The target is the UDP-N-acetylglucosamine transferase subunit ALG13 from Chaetothyriales.

Target sequence: MRLDPNTPPVSAGGKRLFVTIGATAPFNSLIRAVLAHGFLQALTDHHFTELRIQHGDGGAHILQEADLSNIKERYGLTVTGFDFKKEGLNGELAALQSNDVEKEGAVVSHAGSGSVLDALRMNVPLVVVPNEDLLHNHQVELAEVLEKQKYVVHGKLGDLAAAIARVEQLRRAARQWPPVTSGEEKYQKGLKGVLDEEMGWVD

Starting minibinder sequence: HELSLEEMFIEFILSLAVIYLRFGDLDDDEDYEIMLRGLKIVEAFDEGDEESGEEEFIELMKDPEFQEFVKKLYKKAEEEEAEEQ

Co-folded model of the target and the binder:
């Protein structure tokens, strides 16, 4: 496991949740949701000890206003944050990996494609939370497609505590491989015919 | 109930992402960037930048590297399903 010098390592015996809103759009409602009592209690119930948040420029004040000493005293959670990293998130994701499955971390992420693919490429348990206020519905579509195939948990702001329980179940399922019936059925049956005729991809 | 070309592209890219995660070489940075490029076009439609998204969609579909990436994934998925049967 390679440690990124710009990412604090998880403390010995610790388990980290990494939360990212990405770097391009504010998602203050997600930041507030992961600092809420119900979510912090869910983290404690599942033995998390660290909460690390990429909050972006617009969300920094939310962490500054939070009573982190009280969160530490009440929930045993060490909360840290940062606005963004030019080098990307691979160091943050690598820090979550562990040889002890009980200490492997997890990610709660906005539904930006780079963040989602980075987490899945590194096989990190992932909750995807679309920002429905900013988007039509394609972030929700992405989250639903991936959840149906058992790659992610589709998280909703009002129910993130339940999403933590579900991502722990996903951690166990990832050891059993995703289902064989992947998205190929949709490609073969629905879209392939259109692409073959409309785009000239027929062989 | 008819799907627009944009909706068909979005369904295609989302389905391709699932195939990529299942059967792709996730350590191949060139394949990763190609897959990400498709997903970024979906994001452009999501942000309401339809004209830019349509141009990028057309350019991606004409790109021989993307076409080869798709064909490679489809072939690998077929081969792995046949071996499991």
């Amino acid at each position: 496991m390679r440690l990124d010098p710009n990412t604090p390592p998880v403390s010995a015996g610790g388990k980290r949740l990494f939360v990212t809103i990405g770097a391009t759009a504010p998602f203050n409602s997600l930041i507030r949701a992961v600092l809420a009592h119900g979510f912090l209690q869910a983290l404690t119930d599942h033995h998390f000890t660290e909460l690390r948040i990429q909050h972006g420029d617009g969300g920094a004040h939310i962490l500054q206003e939070a009573d982190l000493s009280n969160i530490k005293e009440r929930y045993g959670l060490t909360v840290t944050g940062f606005d963004f990293k030019k080098e990307g998130l691979n160091g943050e994701l690598a820090a979550l990996q562990s040889n002890d499955v009980e200490k492997e971390g997890a990610v709660v992420s906005h539904a930006g494609s780079g963040s989602v693919l980075d987490a899945l490429r590194m096989n990190v348990p992932l909750v995807v939370v679309p920002n429905e206020d900013l988007l039509h519905n394609h972030q929700v579509e992405l989250a639903e497609v991936l959840e149906k195939q058992k790659y992610v948990v589709h998280g909703k702001l009002g129910d993130l505590a339940a999403a933590i329980a579900r991502v722990e179940q996903l951690r166990r399922a990832a050891r059993q491989w995703p289902p064989v019936t992947s998205g190929e059925e949709k490609y073969q049956k629905g879209l392939k015919g259109v692409l073959d005729e409309e785009m000239g991809w027929v062989d | 109930h008819e799907l627009s070309l944009e909706e068909m592209f979005i369904e295609f890219i989302l389905s391709l992402a699932v195939i990529y995660l299942r059967f792709g070489d996730l350590d191949d940075d060139e394949d990763y960037e190609i897959m990400l490029r498709g997903l970024k076009i979906v994001e452009a439609f999501d942000e309401g930048d339809e004209e830019s998204g349509e141009e990028e969609f057309i350019e991606l579909m004409k790109d021989p590297e993307f076409q080869e990436f798709v064909k490679k994934l489809y072939k690998k998925a077929e081969e792995e399903e046949a071996e499991e049967q």

Every structure here is computed rather than measured, as is every verdict on whether a change strengthens, weakens or preserves binding.

The starting minibinder is the first template, and one mutant changes its Leu14 to Met, Phe23 to Met and Asp46 to Lys. Leu14 rests on the target's Glu141 and Leu142, Phe23 has no lasting contact, and Asp46 hydrogen-bonds to the target backbone at His138 and Gln139. Is predicted binding lost?

Yes, it declines sharply, and the template stands. The binder shifts, with Met14 meeting the target's Leu146 and Tyr151, and Lys46 bonding to the backbone of Gln149. Lysine cannot accept hydrogen bonds as aspartate does, so an anchor has probably gone.

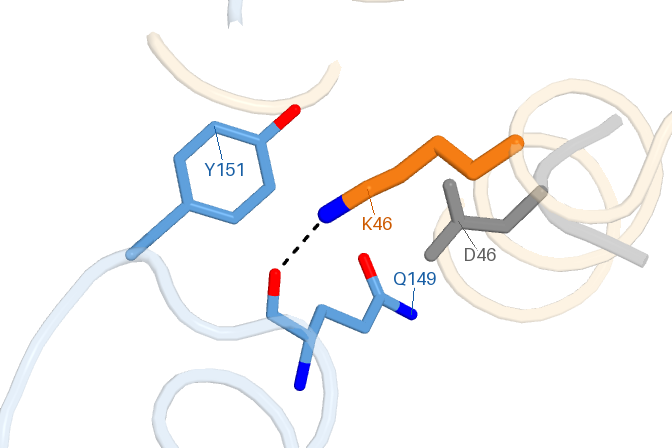
Asp46 to Lys near the target's Gln149 and Tyr151, with the old binder overlaid on the new pose, the old side chain gray, the new one orange and target residues blue. The close-ups each come from a single predicted structure, whose polar contacts are dashed; the text goes by what most predictions agree on, which may be fewer bonds.

Would you keep or drop a mutant with Glu11 to Leu, Leu26 to Gln and Phe66 to Ala? On the target, Glu11 grazes Leu191, the loop residue Leu26 leans on Arg121 and bonds to it through the backbone, and Phe66 lies against Trp201.

Drop it; predicted binding suffers badly. No reliable placement emerges. Losing two hydrophobic side chains at the interface is a plausible cause, but the changes cannot be separated.

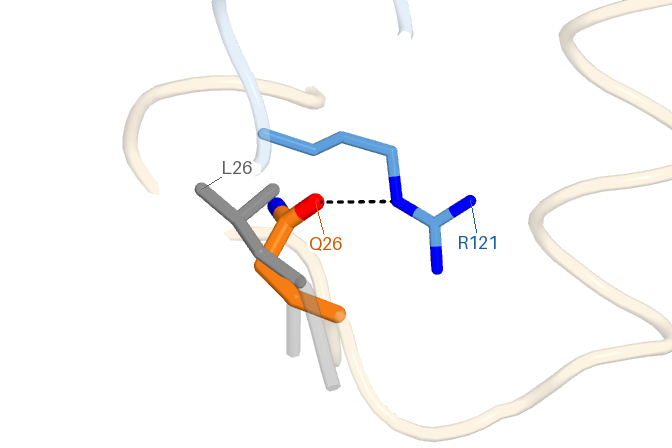
Leu26 to Gln beside the target's Arg121.

Indicate whether Phe12 to Met with Asp27 to Ala raises, lowers or preserves predicted binding. Phe12, in the first helix, sits among the target's Tyr187, Leu191, Leu195 and Trp201, while Asp27 brushes Arg121.

The pair lowers it and is discarded. Met12 retains only the two leucines, and Ala27 still brushes the arginine. Either the lost aromatic contacts or the missing negative charge near Arg121 could be responsible.

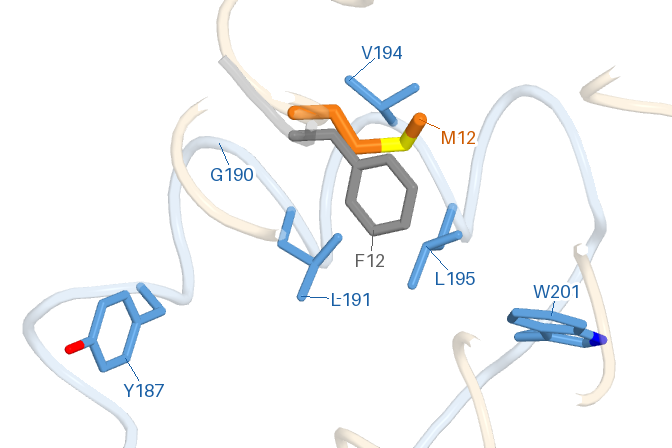
Phe12 to Met among the target's Tyr187, Leu191, Leu195 and Trp201.

In the binder's second helix, Met35 just reaches the target's Leu117, and Leu36 covers Ser113 and Leu117. Is predicted binding lost with Met35 to Phe and Leu36 to Lys?

Yes, it declines, so the template stays. Phe35 settles on Leu117, but Lys36 gives up Ser113, and distant contacts with the target's Leu195, Met199 and Trp201 fall away. A charged, flexible chain may fit here less well than leucine.

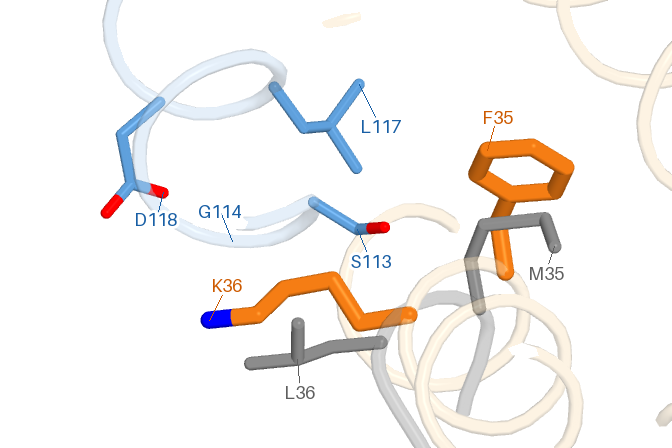
Met35 to Phe and Leu36 to Lys by the target's Ser113, Leu117 and Asp118.

The binder's Arg22 lies against the target's Pro179, and its Gln67 against Trp201. Would you keep or drop Arg22 to Pro with Gln67 to Ala?

Drop it; modelled binding is far weaker, with no dependable pose. Proline may distort this part of the first helix, and alanine offers the tryptophan little surface.

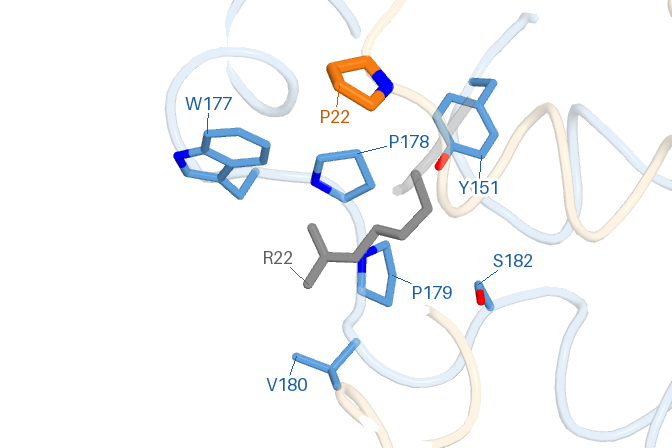
Arg22 to Pro, overlaid on the template's pose, near the target's Tyr151, Trp177 and Pro179.

Do Glu43 to Gln and Tyr74 to Lys together raise, lower or preserve predicted binding? Glu43 hydrogen-bonds to both the side chain and backbone of the target's Ser113, and Tyr74, in the fourth helix, rests on the target's Tyr187 and Gln188.

They lower it greatly and are left behind. Gln43 reproduces the bonds to Ser113, whereas Lys74 finds no stable partner. That points to the lost aromatic ring, although removing the glutamate's charge may also matter.

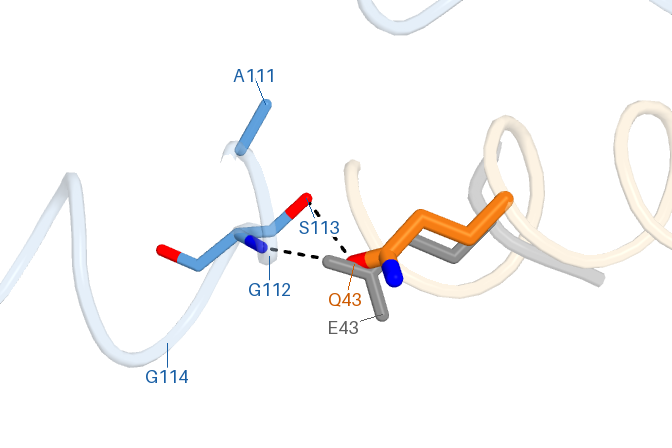
Glu43 to Gln beside the target's Gly112, Ser113 and Gly114.

Is predicted binding lost with Phe12 to Leu, Asp27 to Ile and Phe45 to Tyr? Phe12 occupies the target's hydrophobic patch around Leu191, Asp27 skims Arg121, and Phe45 skims His136 and His138.

Yes, it falls steeply, and the template remains. The model cannot place this binder with confidence, so there are no contacts to explain the fall. Both mutants so far that remove Asp27 fare poorly, but both also alter Phe12.

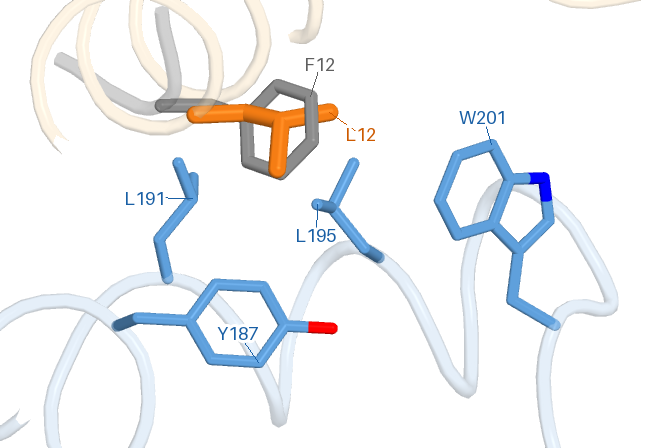
Phe12 to Leu, overlaid on the template's pose, among the target's Tyr187, Leu191, Leu195 and Trp201.

Would you keep or drop Phe12 to Leu paired with Arg22 to Lys? In the template, Phe12 touches the target's Tyr187, Leu191, Leu195 and Trp201, and Arg22 touches Pro179.

Either way; predicted binding hardly shifts, and the template is retained. Leu12 holds only Leu191, while Lys22 lies against the target's Trp177 and Val180 and makes a backbone hydrogen bond to Tyr151. Either the ring at position 12 is dispensable or the lysine compensates, which casts some suspicion on the earlier Asp27 changes.

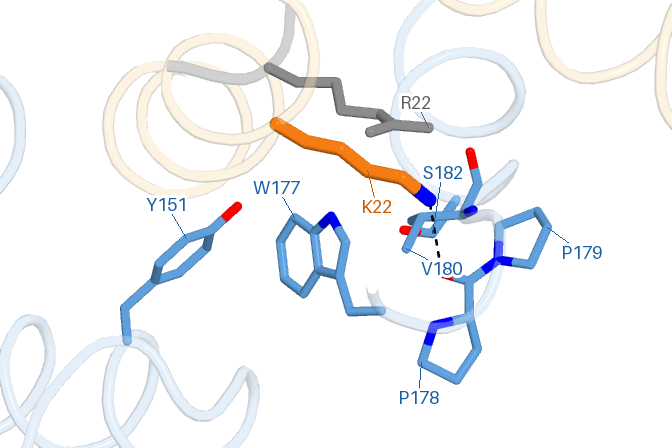
Arg22 to Lys near the target's Tyr151, Trp177 and Val180.

Leu36 covers the target's Ser113 and Leu117, and the binder's Glu81 sits near a like charge, the target's Glu184. Indicate whether Leu36 to Ile with Glu81 to Gln raises, lowers or preserves predicted binding.

It lowers it a great deal, and neither change is kept. Gln81 removes the repulsion but finds no partner. Ile36 adds the target's Gly114, yet the binder moves and loses contacts with Leu195, Met199 and Trp201. Isoleucine branches close to the backbone, so leucine's particular shape may matter here.

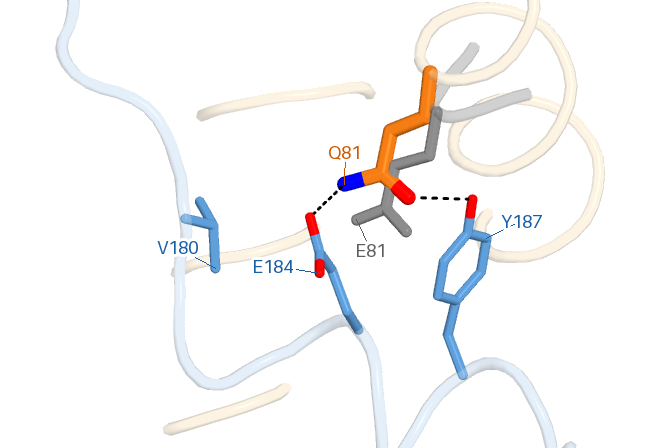
Glu81 to Gln near the target's Val180, Glu184 and Tyr187.

Is predicted binding lost with Glu11 to Lys, Leu14 to Ile and Phe45 to Tyr? On the target, Glu11 grazes Leu191, Leu14 rests on Glu141 and Leu142, and Phe45 only skims His136 and His138.

No, it improves, and this mutant becomes the template. Lys11 forms a salt bridge with the target's Glu141, Ile14 extends its contacts to Val145, and Tyr45 settles against both histidines. The binder's Glu7 and Asp46 also gain hydrogen bonds to His138. Complementary charge and closer packing probably both help, though no single change can take the credit.

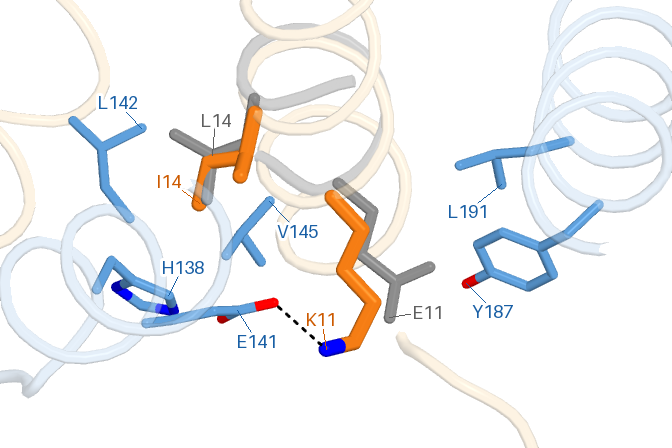
Glu11 to Lys and Leu14 to Ile by the target's His138, Glu141, Leu142 and Val145.

Val18, in the first helix, touches the target's Gln149, while Lys72 has no regular target contact. Would you keep or drop Val18 to Pro with Lys72 to Arg?

Keep it; predicted binding improves, and both changes join the template. Pro18 nestles against the target's Val145, Leu146, Gln149 and Tyr151, and its backbone hydrogen-bonds to that tyrosine. Proline often disrupts helices, but its compact ring seems to suit this largely hydrophobic spot. Arg72 stays out of contact, making the proline the likelier cause.

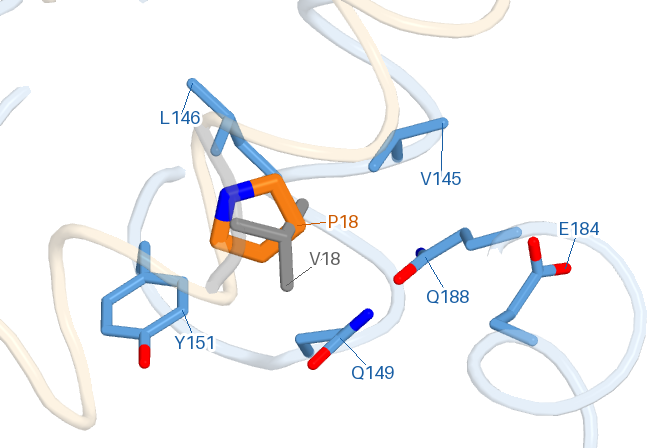
Val18 to Pro against the target's Val145, Leu146, Gln149 and Tyr151.

Does Leu36 to Lys with Lys40 to Glu raise, lower or preserve predicted binding? Leu36 still covers the target's Ser113 and Leu117, and Lys40 lightly touches Ser113 and Gly114.

It lowers it, and the template is unchanged. Glu40 remains peripheral. Lys36 trades Ser113 for Gly114 and forms a salt bridge with the target's Asp118, but that pairing may not repay the loss of leucine's fit.

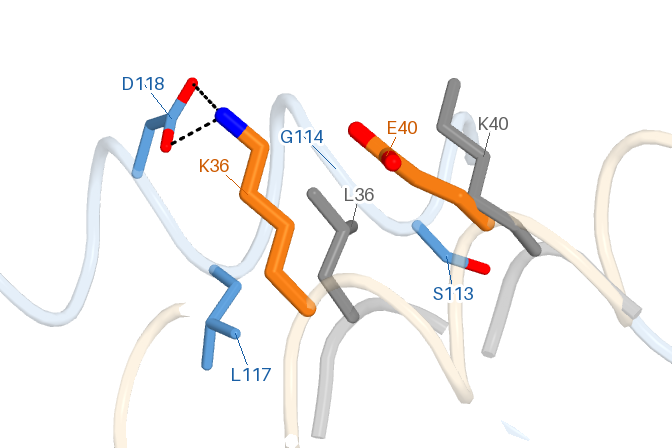
Leu36 to Lys and Lys40 to Glu by the target's Ser113, Gly114, Leu117 and Asp118.

Another mutant combines Phe23 to Met, Asp29 to Glu and Leu36 to Lys. Phe23 has no lasting contact, Asp29 forms a salt bridge with the target's Arg121, and Leu36 lies over Ser113 and Leu117. Is predicted binding lost?

Yes, it declines, and the mutant is set aside. Glu29 preserves its salt bridge, and Lys36 again pairs with Asp118 while leaving Ser113. The binder's Tyr45 and Asp46 also lose contacts with the target's His136. Lys36 has now accompanied a decline with three different sets of partners, making it the main suspect.

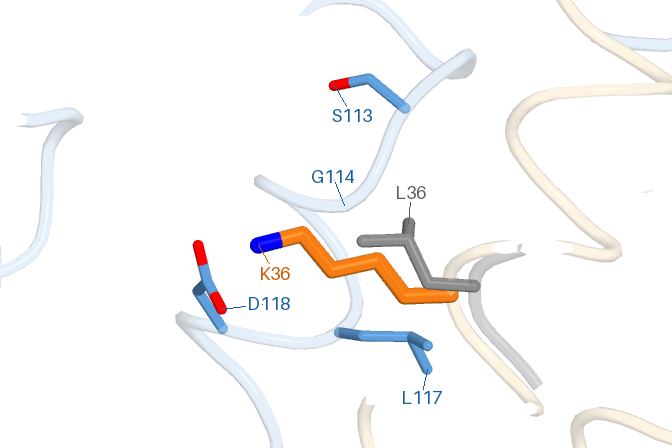
Leu36 to Lys by the target's Ser113, Leu117 and Asp118.

Would you keep or drop Phe23 to Met with Ile41 to Leu? Neither original residue touches the target consistently.

Either way; predicted binding stays about level, and the template stands. Neither replacement engages the target. Met23 therefore appears harmless, and probably did not cause the earlier declines in which it took part.

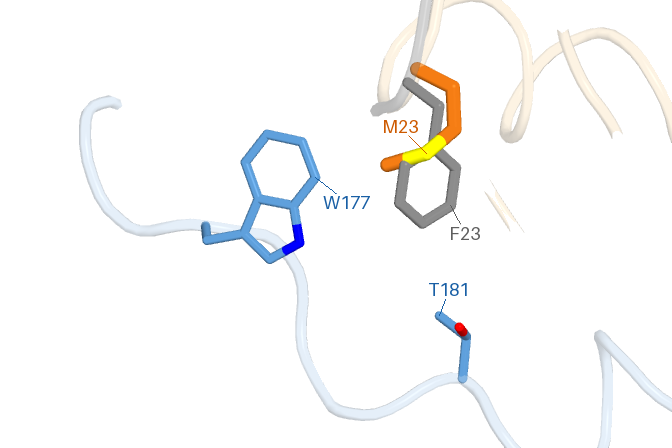
Phe23 to Met with the target's Trp177 and Thr181.

Indicate whether Arg22 to Ile, Tyr32 to Ile and Leu39 to Trp together raise, lower or preserve predicted binding. Arg22 now makes a backbone bond to the target's Tyr151. Tyr32 lies on Leu117 and Arg121 and hydrogen-bonds to Asp118, while Leu39 fits against Ser113, Leu117 and Leu142, with a backbone bond to the serine.

They lower it severely and are dropped. No trustworthy pose is found. Isoleucine cannot replace the tyrosine's hydroxyl, and tryptophan may be too bulky for the leucine's niche, though the blame cannot be divided.

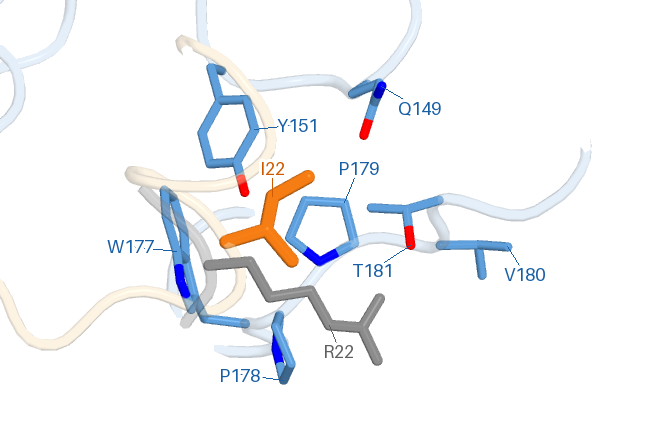
Arg22 to Ile, overlaid on the template's pose, near the target's Tyr151, Trp177 and Pro179.

Is predicted binding lost with Leu21 to Ile, Asp28 to Gln and Glu81 to Trp? Leu21 touches the target's Leu120 and Tyr151, and Asp28 brushes Arg121. Glu81 now forms a salt bridge with the target's Lys189 but sits close to its Glu185.

No, it is roughly preserved, and the template stays. Ile21 keeps both contacts, Gln28 remains marginal, and Trp81 rests on Glu185. Losing an attraction and a repulsion together may leave little net effect.

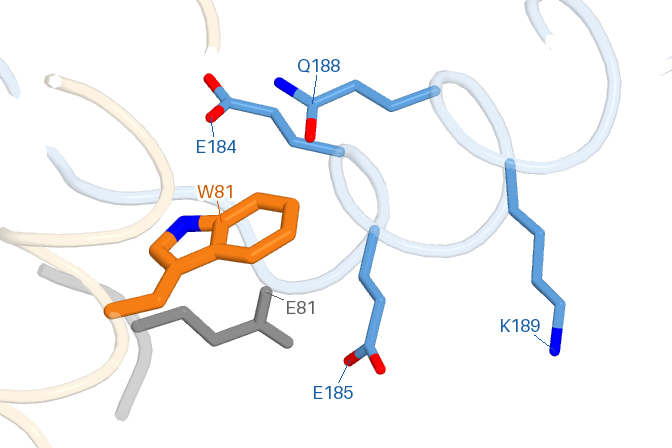
Glu81 to Trp near the target's Glu185, Gln188 and Lys189.

The best design overall carries Glu11 to Lys, Leu14 to Ile, Val18 to Pro, Phe45 to Tyr and Lys72 to Arg. It is predicted to bind far better than the starting minibinder, with a confidently modelled interface.

Final sequence: HELSLEEMFIKFIISLAPIYLRFGDLDDDEDYEIMLRGLKIVEAYDEGDEESGEEEFIELMKDPEFQEFVKRLYKKAEEEEAEEQ

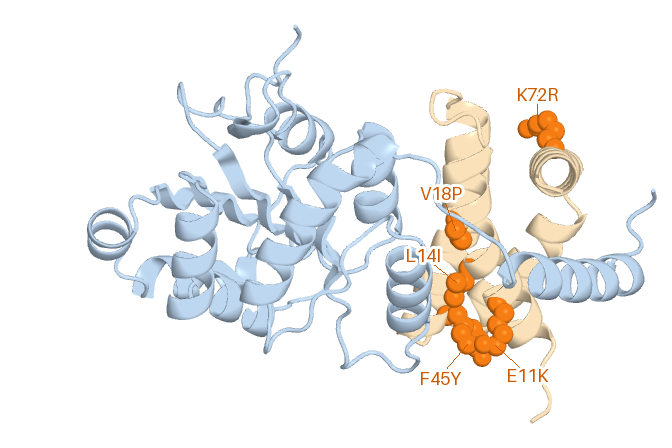
The final complex, with the target pale blue, the binder pale orange and side chains that differ from the start as orange spheres.

Against this target, the predictions favor a first helix with a positive charge at position 11 facing the target's Glu141, and compact nonpolar residues, Ile14 and Pro18, along its Leu142, Val145, Leu146 and Tyr151. In the second helix they favor Asp29 and Tyr32 by the target's Arg121 and Asp118, leucines at 36 and 39 over Ser113 and Leu117, and a hydrogen-bonding side chain at 43. Tyr45 and Asp46 hold the target's His136 to Gln139 stretch. The binder's Phe12, Met61, Phe66 and Tyr74 supply broad, mostly hydrophobic surfaces for the region from the target's Gln188 to Trp201.

The models tolerate conservative changes at binder positions 21, 23 and 41, and larger ones at 28 and 81. They argue against replacing Leu36, even for a new salt bridge, and against lysine at 46 or 74, proline or isoleucine at 22, extra bulk at 39, and removal of Asp27 or the rings at 32 and 66. Each of these cautions is an inference, because every mutant carries more than one change.